The target is the anti-sigma factor antagonist from Streptomyces.

Target sequence: MTPIHDADRPARRLRAEQRTAAGIRVVSLHGEIDHNAKDLLRKALGPYDARPAHIVADLGGVTFLDSSGISVFIAAHQQIADAGGWLRIAAPQEAVREVLRLVTVDSVIACYPTLEQALSG

Starting binder sequence: MEELLREAWKLFLSGESPEALARLLERLMEEGDPGAAYAILHFLDIVADASKDPELRELAERKYREYKEFVRERRRR

All structures and outcomes described here are computed predictions, not experimental measurements.

## Step 1: A50K

Binder Ala50, in helix 3, rests against target Ser71 and Ile74. The A50K variant is predicted to be strongly affinity-reducing, and the starting design remains the current lead. The variant cannot be placed reliably on the target, possibly because a charged side chain is poorly tolerated beside nonpolar Ile74.

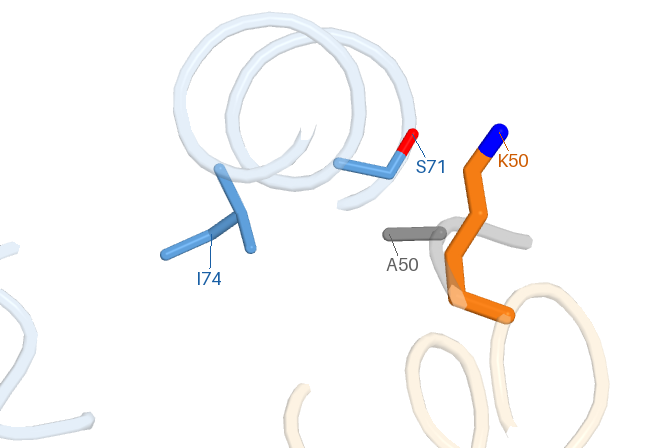
A50K beside target Ser71 and Ile74, with the old side chain gray, the new one orange and target residues blue. Each close-up shows one of several predicted models, with close polar atoms joined by dashes; the text goes by what most predictions agree on, which may be fewer bonds.

## Step 2: E2R+I46V

Binder Glu2, in helix 1, has no stable target contact, while Ile46, in helix 3, touches target Ser67, Ile70 and Ile74. E2R+I46V is predicted to help binding and becomes the current lead. Arg2 forms a salt bridge with target Asp106, hydrogen-bonds to the Arg101 backbone and touches Thr104. Val46 meets target Ile70 and Ser71, and binder Lys52 loses its salt bridge to target Asp82. The new charge pair and the smaller side chain may both contribute.

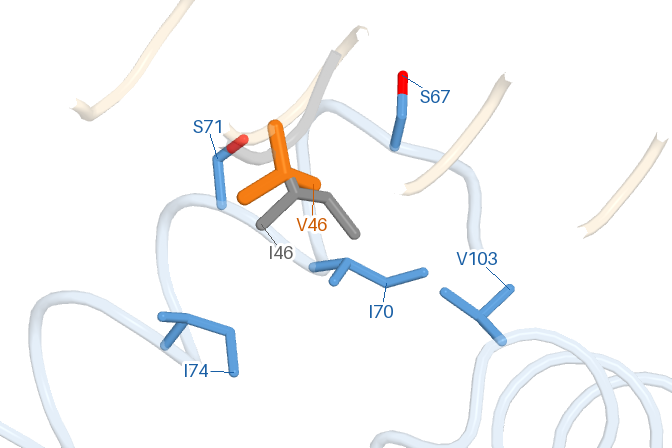
I46V with target Ser67, Ile70, Ser71 and Ile74.

## Step 3: W9L+D45H

Binder Trp9, in helix 1, lies against target Ile74, Thr104, Val105 and Val108 and hydrogen-bonds to the Val103 backbone. Binder Asp45, in helix 3, hydrogen-bonds to target Ser67. The W9L+D45H variant loses much of its predicted affinity and is dropped. No reliable complex emerges, and the effects of the two substitutions cannot be separated here.

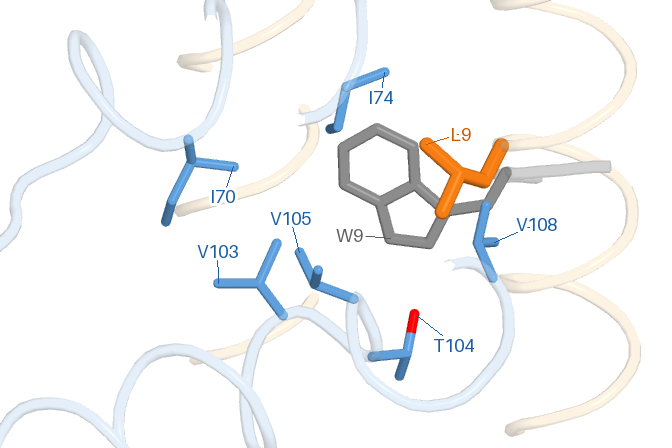
W9L with target Ile74, Val103, Thr104, Val105 and Val108.

## Step 4: H42T

Binder His42, in helix 3, touches target Ser67 and Val103. H42T is modelled as an affinity-enhancing change and is carried forward. Thr42 keeps both contacts and adds target Ile70, while binder Leu13 and Val46 gain target His77 and Ile74, respectively. Small and partly polar, threonine probably suits this mixed surface and lets the helices settle against it.

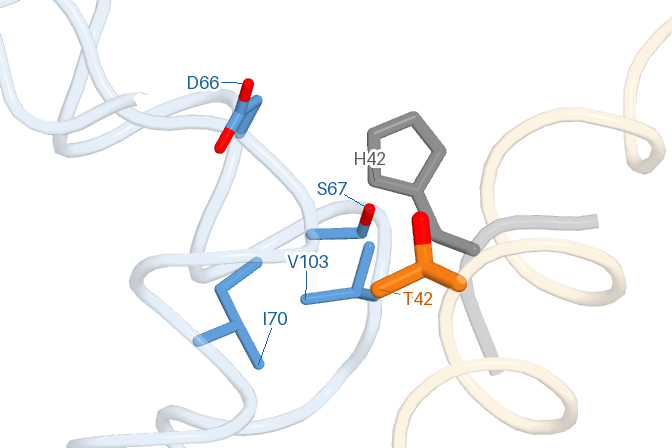
H42T with target Ser67, Ile70 and Val103.

## Step 5: R6Q+Y38W

Binder Arg6, in helix 1, touches target Ser107, and binder Tyr38, in helix 3, touches target Val99 and Val103. R6Q+Y38W is predicted to hinder binding and is not kept. Gln6 still reaches Ser107, but Trp38 retains only Val103. Binder Trp9 gains a hydrogen bond to target Thr104, yet contacts with target Ile74 and His77 are lost. Either the larger ring or the missing charge could be responsible.

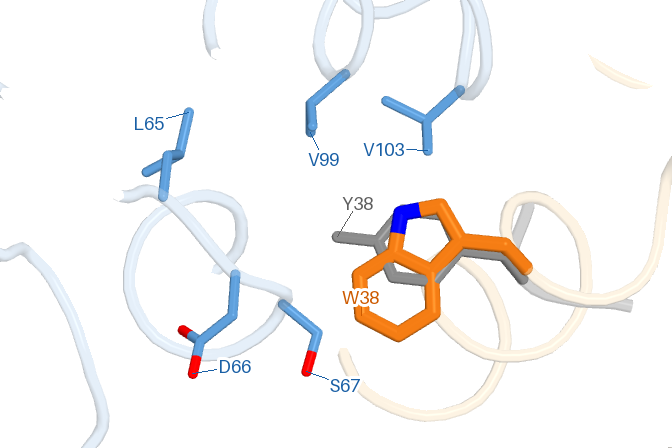
Y38W with target Leu65, Val99 and Val103.

## Step 6: L5Y+L13T

In helix 1, binder Leu5 touches target Thr104, and binder Leu13 sits against target His77, Gln78 and Val108. The L5Y+L13T variant is computed to lose affinity sharply, so the current lead stands. Tyr5 stays on Thr104, whereas Thr13 only grazes target Ile74 and Gln78. Threonine may be too short to fill the site, although the pair does not isolate its effect.

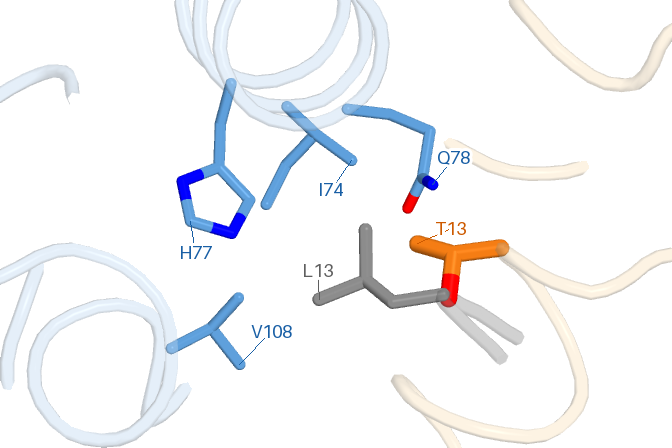
L13T with target Ile74, His77, Gln78 and Val108.

## Step 7: L5Y

Binder Leu5, next to target Thr104, is now replaced alone. L5Y is predicted to be a strongly affinity-reducing change and is discarded. Tyr5 still touches Thr104, and binder Arg6 loses target Ser107, which hardly explains so large an effect. Because L5Y is damaging by itself, step 6 says little about Thr13.

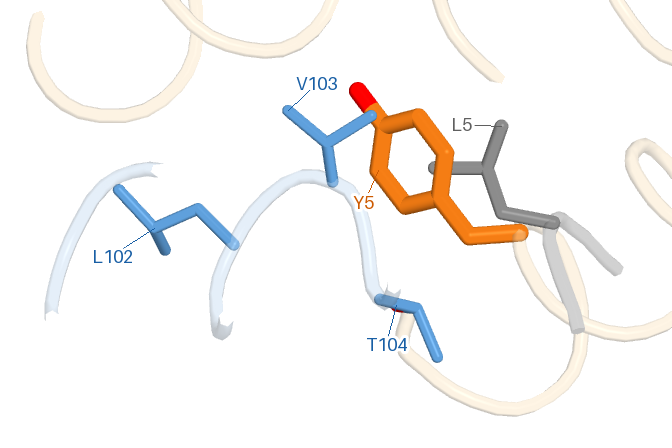
L5Y with target Leu102, Val103 and Thr104.

## Step 8: R2Q+V46I

Binder Arg2 engages target Arg101, Thr104 and Asp106, and binder Val46 touches target Ile70, Ser71 and Ile74. R2Q+V46I greatly hinders modelled binding and is not retained. Gln2 keeps only the hydrogen bond to the Arg101 backbone. Ile46 has the same partners as valine, but binder Phe12 and Leu13 lose target Ile74 and His77, respectively. The missing salt bridge and the added bulk are both plausible causes.

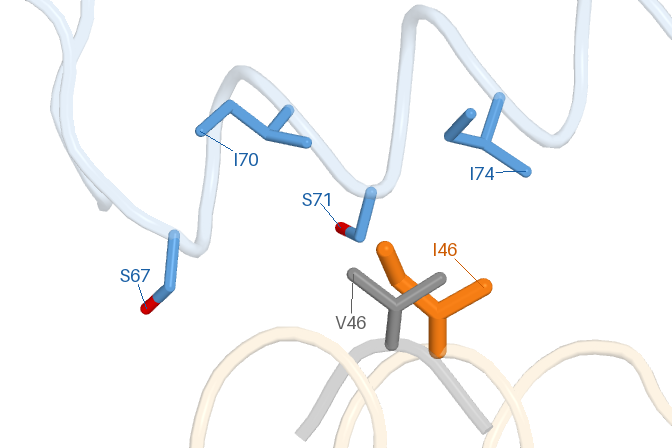
V46I with target Ile70, Ser71 and Ile74.

## Step 9: R2I

Binder Arg2, which links target Asp106 and the Arg101 backbone, is substituted alone. The R2I variant loses predicted affinity, leaving the current lead unchanged. Ile2 merely brushes target Thr104, and new contacts from binder Leu5, Arg6 and Trp9 do not compensate. The site appears to favor a long, positive side chain that can reach the Asp106 carboxylate.

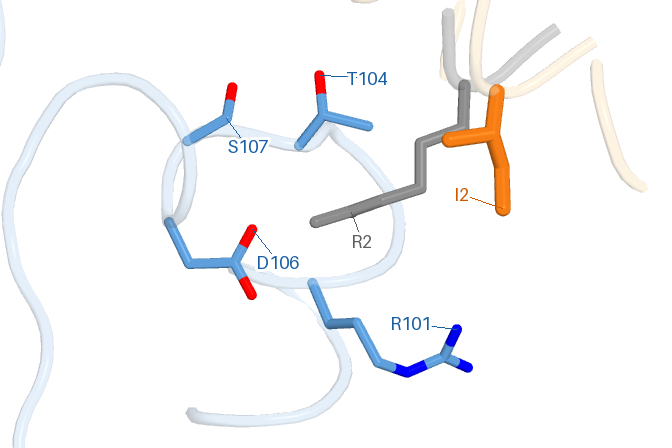
R2I with target Arg101, Thr104 and Asp106.

## Step 10: A39M

Binder Ala39, in helix 3, lies against target Val103. A39M is computed to be a strongly affinity-reducing change and is dropped. Met39 touches target Leu102 instead, contacts along helix 1 rearrange, and binder Arg2 loses its salt bridge to target Asp106. There is probably too little room for methionine, so the binder shifts.

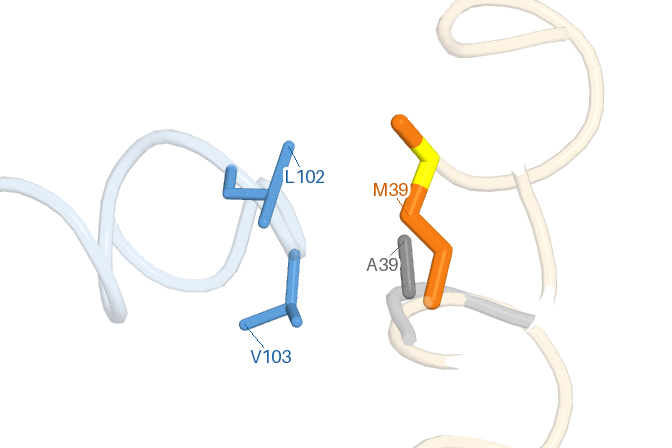
A39M with target Leu102 and Val103.

## Step 11: W9L

Binder Trp9 spans target Ile74, Thr104, Val105 and Val108 and donates a hydrogen bond to the Val103 backbone. W9L alone is predicted to hinder binding severely and is not kept. Leu9 reaches only Val108. Hydrophobicity alone seems insufficient here, since leucine has neither the broad face of the indole ring nor its NH donor.

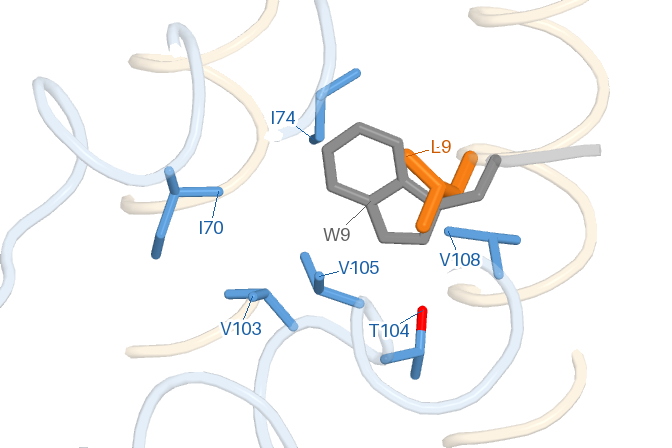
W9L with target Ile74, Val103, Thr104, Val105 and Val108.

## Step 12: K52R

In the current lead, binder loop residue Lys52 forms a salt bridge with target Asp82. The K52R variant gains predicted affinity and takes over as the current lead. Arg52 makes only glancing contact with target Gln78, Gln79 and Asp82, so the contacts do not explain the gain. Its broader positive group may suit this polar patch.

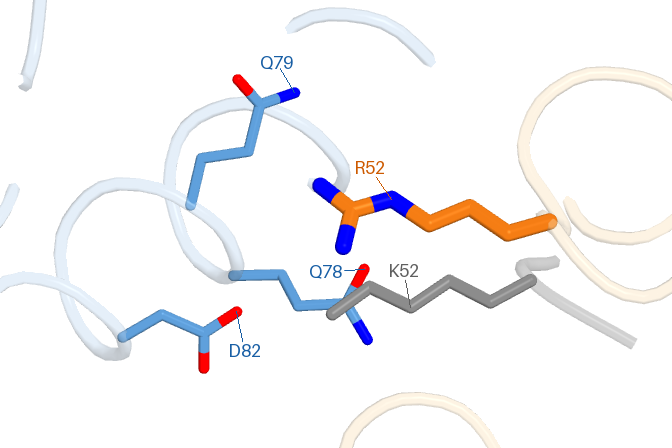
K52R with target Gln78, Gln79 and Asp82.

## Step 13: V46I

Binder Val46 sits against target Ile70, Ser71 and Ile74. V46I, which restores the starting residue, is modelled as affinity-reducing, and valine stays. Ile46 touches the same residues, while binder Tyr38 loses target Val103. The extra carbon may nudge helix 3 out of position, and the result suggests that I46V contributes to the gain in step 2.

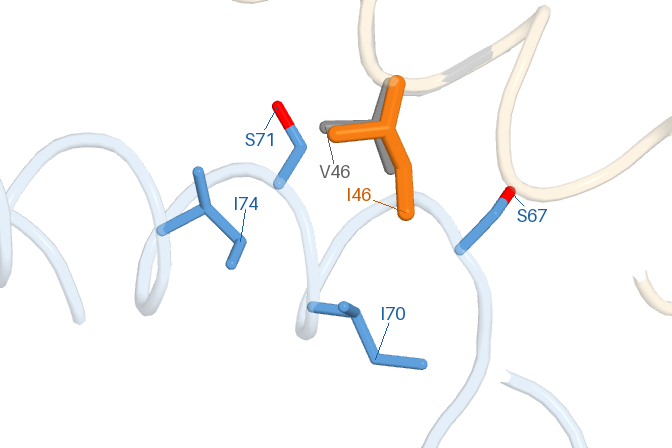
V46I with target Ser67, Ile70, Ser71 and Ile74.

## Step 14: D45E

Binder Asp45 touches target Ser67 and hydrogen-bonds to it. D45E is predicted to be roughly binding-neutral and is not adopted. Glu45 preserves both interactions, suggesting that the site accommodates a longer side chain.

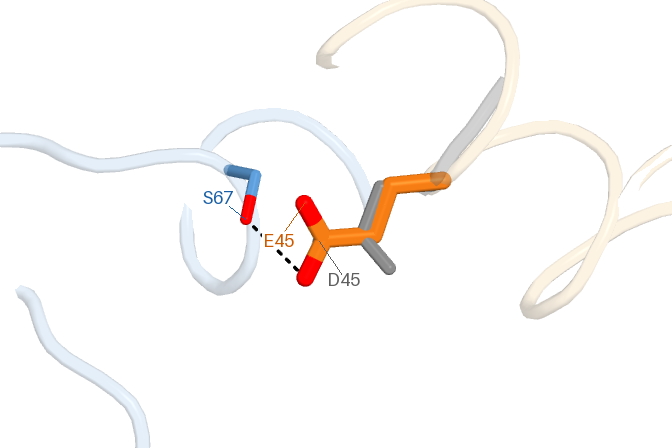
D45E with target Ser67.

## Step 15: D45N

Binder Asp45, the hydrogen-bond partner of target Ser67, is next replaced by its amide. The D45N variant keeps about the same computed affinity, and aspartate remains in the current lead. Asn45 maintains the bond, and binder Tyr38 gains target Val99. The negative charge therefore appears dispensable, as expected opposite an uncharged hydroxyl.

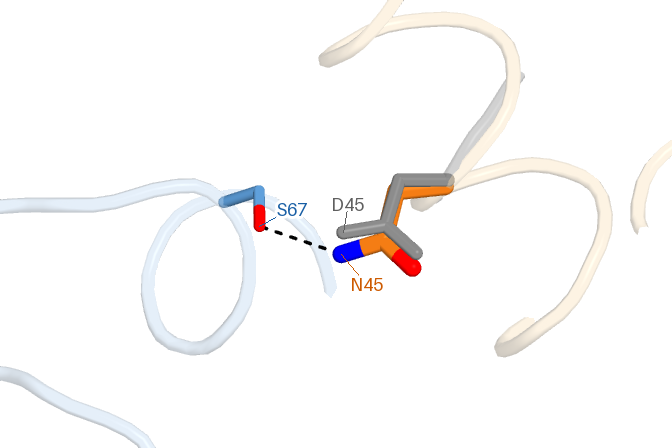
D45N with target Ser67.

## Step 16: R52Q

Binder Arg52 lightly contacts target Gln78, Gln79 and Asp82. R52Q is predicted to hinder binding and is discarded. Gln52 has no persistent partner on the target. Together with step 12, this suggests that positive charge near Asp82 is useful, with arginine presenting it better than lysine.

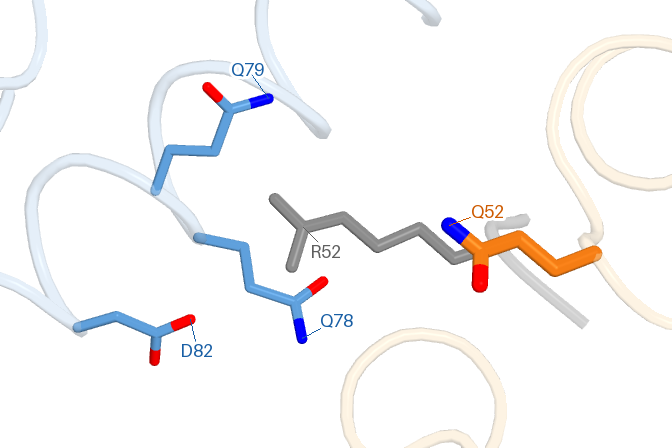
R52Q with target Gln78, Gln79 and Asp82.

## Step 17: W9D+V46W

Binder Trp9 covers the patch around target Ile74, Val105 and Val108, and binder Val46 meets target Ile70, Ser71 and Ile74. The W9D+V46W variant suffers a large predicted loss of affinity and is dropped. No dependable binding arrangement is found. A carboxylate on a nonpolar patch and a large ring in a site that favors valine could each be disruptive.

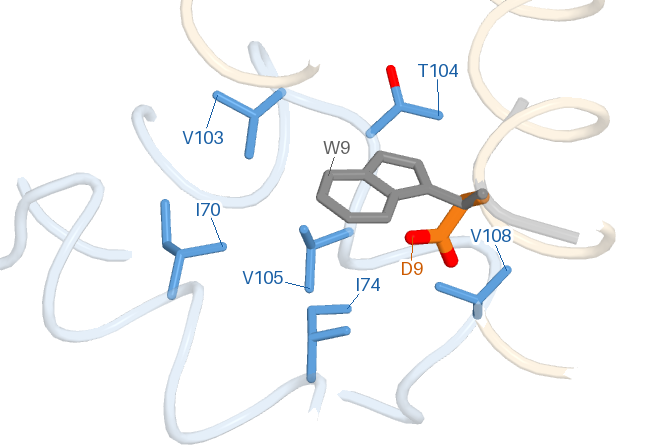
W9D with target Ile74, Val103, Val105 and Val108, the variant superimposed on the earlier design's pose.

## Step 18: A50I

In the current lead, binder Ala50 only skims target Ser71 and Ala75. A50I is predicted to be an affinity-enhancing change and is carried forward. Ile50 rests on target Ile74 and Ala75, while binder Phe12 and Val46 lose contact with Ile74. The site apparently has room for a larger nonpolar group, so the loss with lysine in step 1 more likely reflects charge or shape than bulk alone.

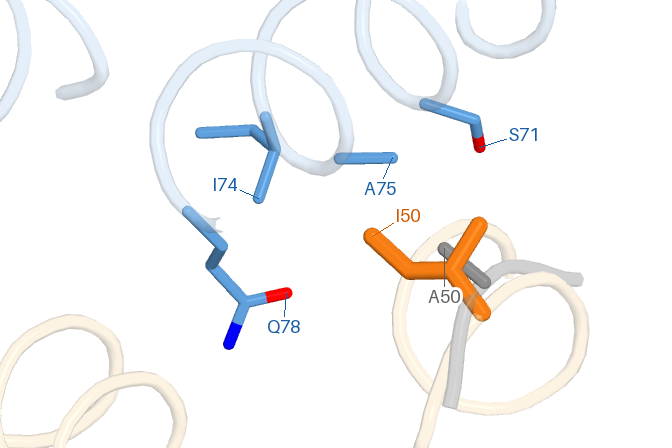
A50I with target Ser71, Ile74 and Ala75.

## Final design and target preferences

The best design carries E2R+H42T+I46V+A50I+K52R. It is predicted to bind far better than the starting design, and its interface is modelled with confidence.

Final binder sequence: MRELLREAWKLFLSGESPEALARLLERLMEEGDPGAAYAILTFLDVVADISRDPELRELAERKYREYKEFVRERRRR

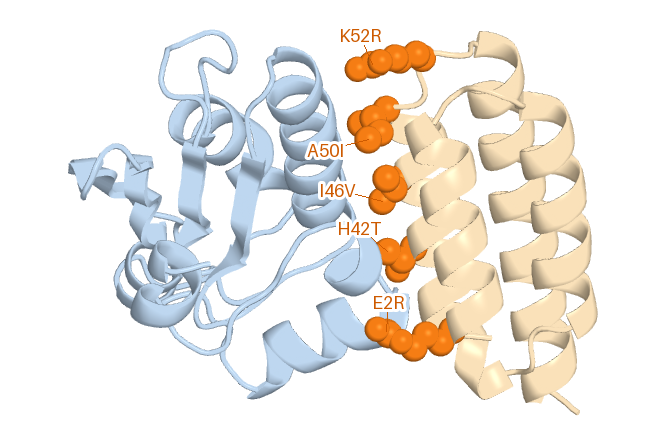
The final complex, with the target pale blue, the binder pale orange and side chains that differ from the start as orange spheres.

The predictions favor a binder whose helices 1 and 3 cover the nonpolar surface around target Ile70, Ile74, Val103 and Val108. On binder helix 1, they favor tryptophan at position 9 for its broad contact and its hydrogen bond to the target backbone, flanked by Leu5 and Leu13. On binder helix 3, they favor small side chains at positions 39, 42 and 46 (alanine, threonine and valine) and a larger nonpolar one, isoleucine, at 50.

Around this core, the predictions favor arginine at binder positions 2 and 52, which in the final model form salt bridges with target Asp106 and Asp82, respectively. Binder position 45 accepts aspartate, glutamate or asparagine as a partner for target Ser67. Binder Asp49 pairs with target Lys38 and Ser71 but is untested, and binder Arg6, Leu13 and Tyr38 are varied only alongside other substitutions.

On the binder, the predictions disfavor leucine in place of Trp9, tyrosine at 5, added bulk at 39 or 46, lysine at 50 and loss of positive charge at 2 or 52.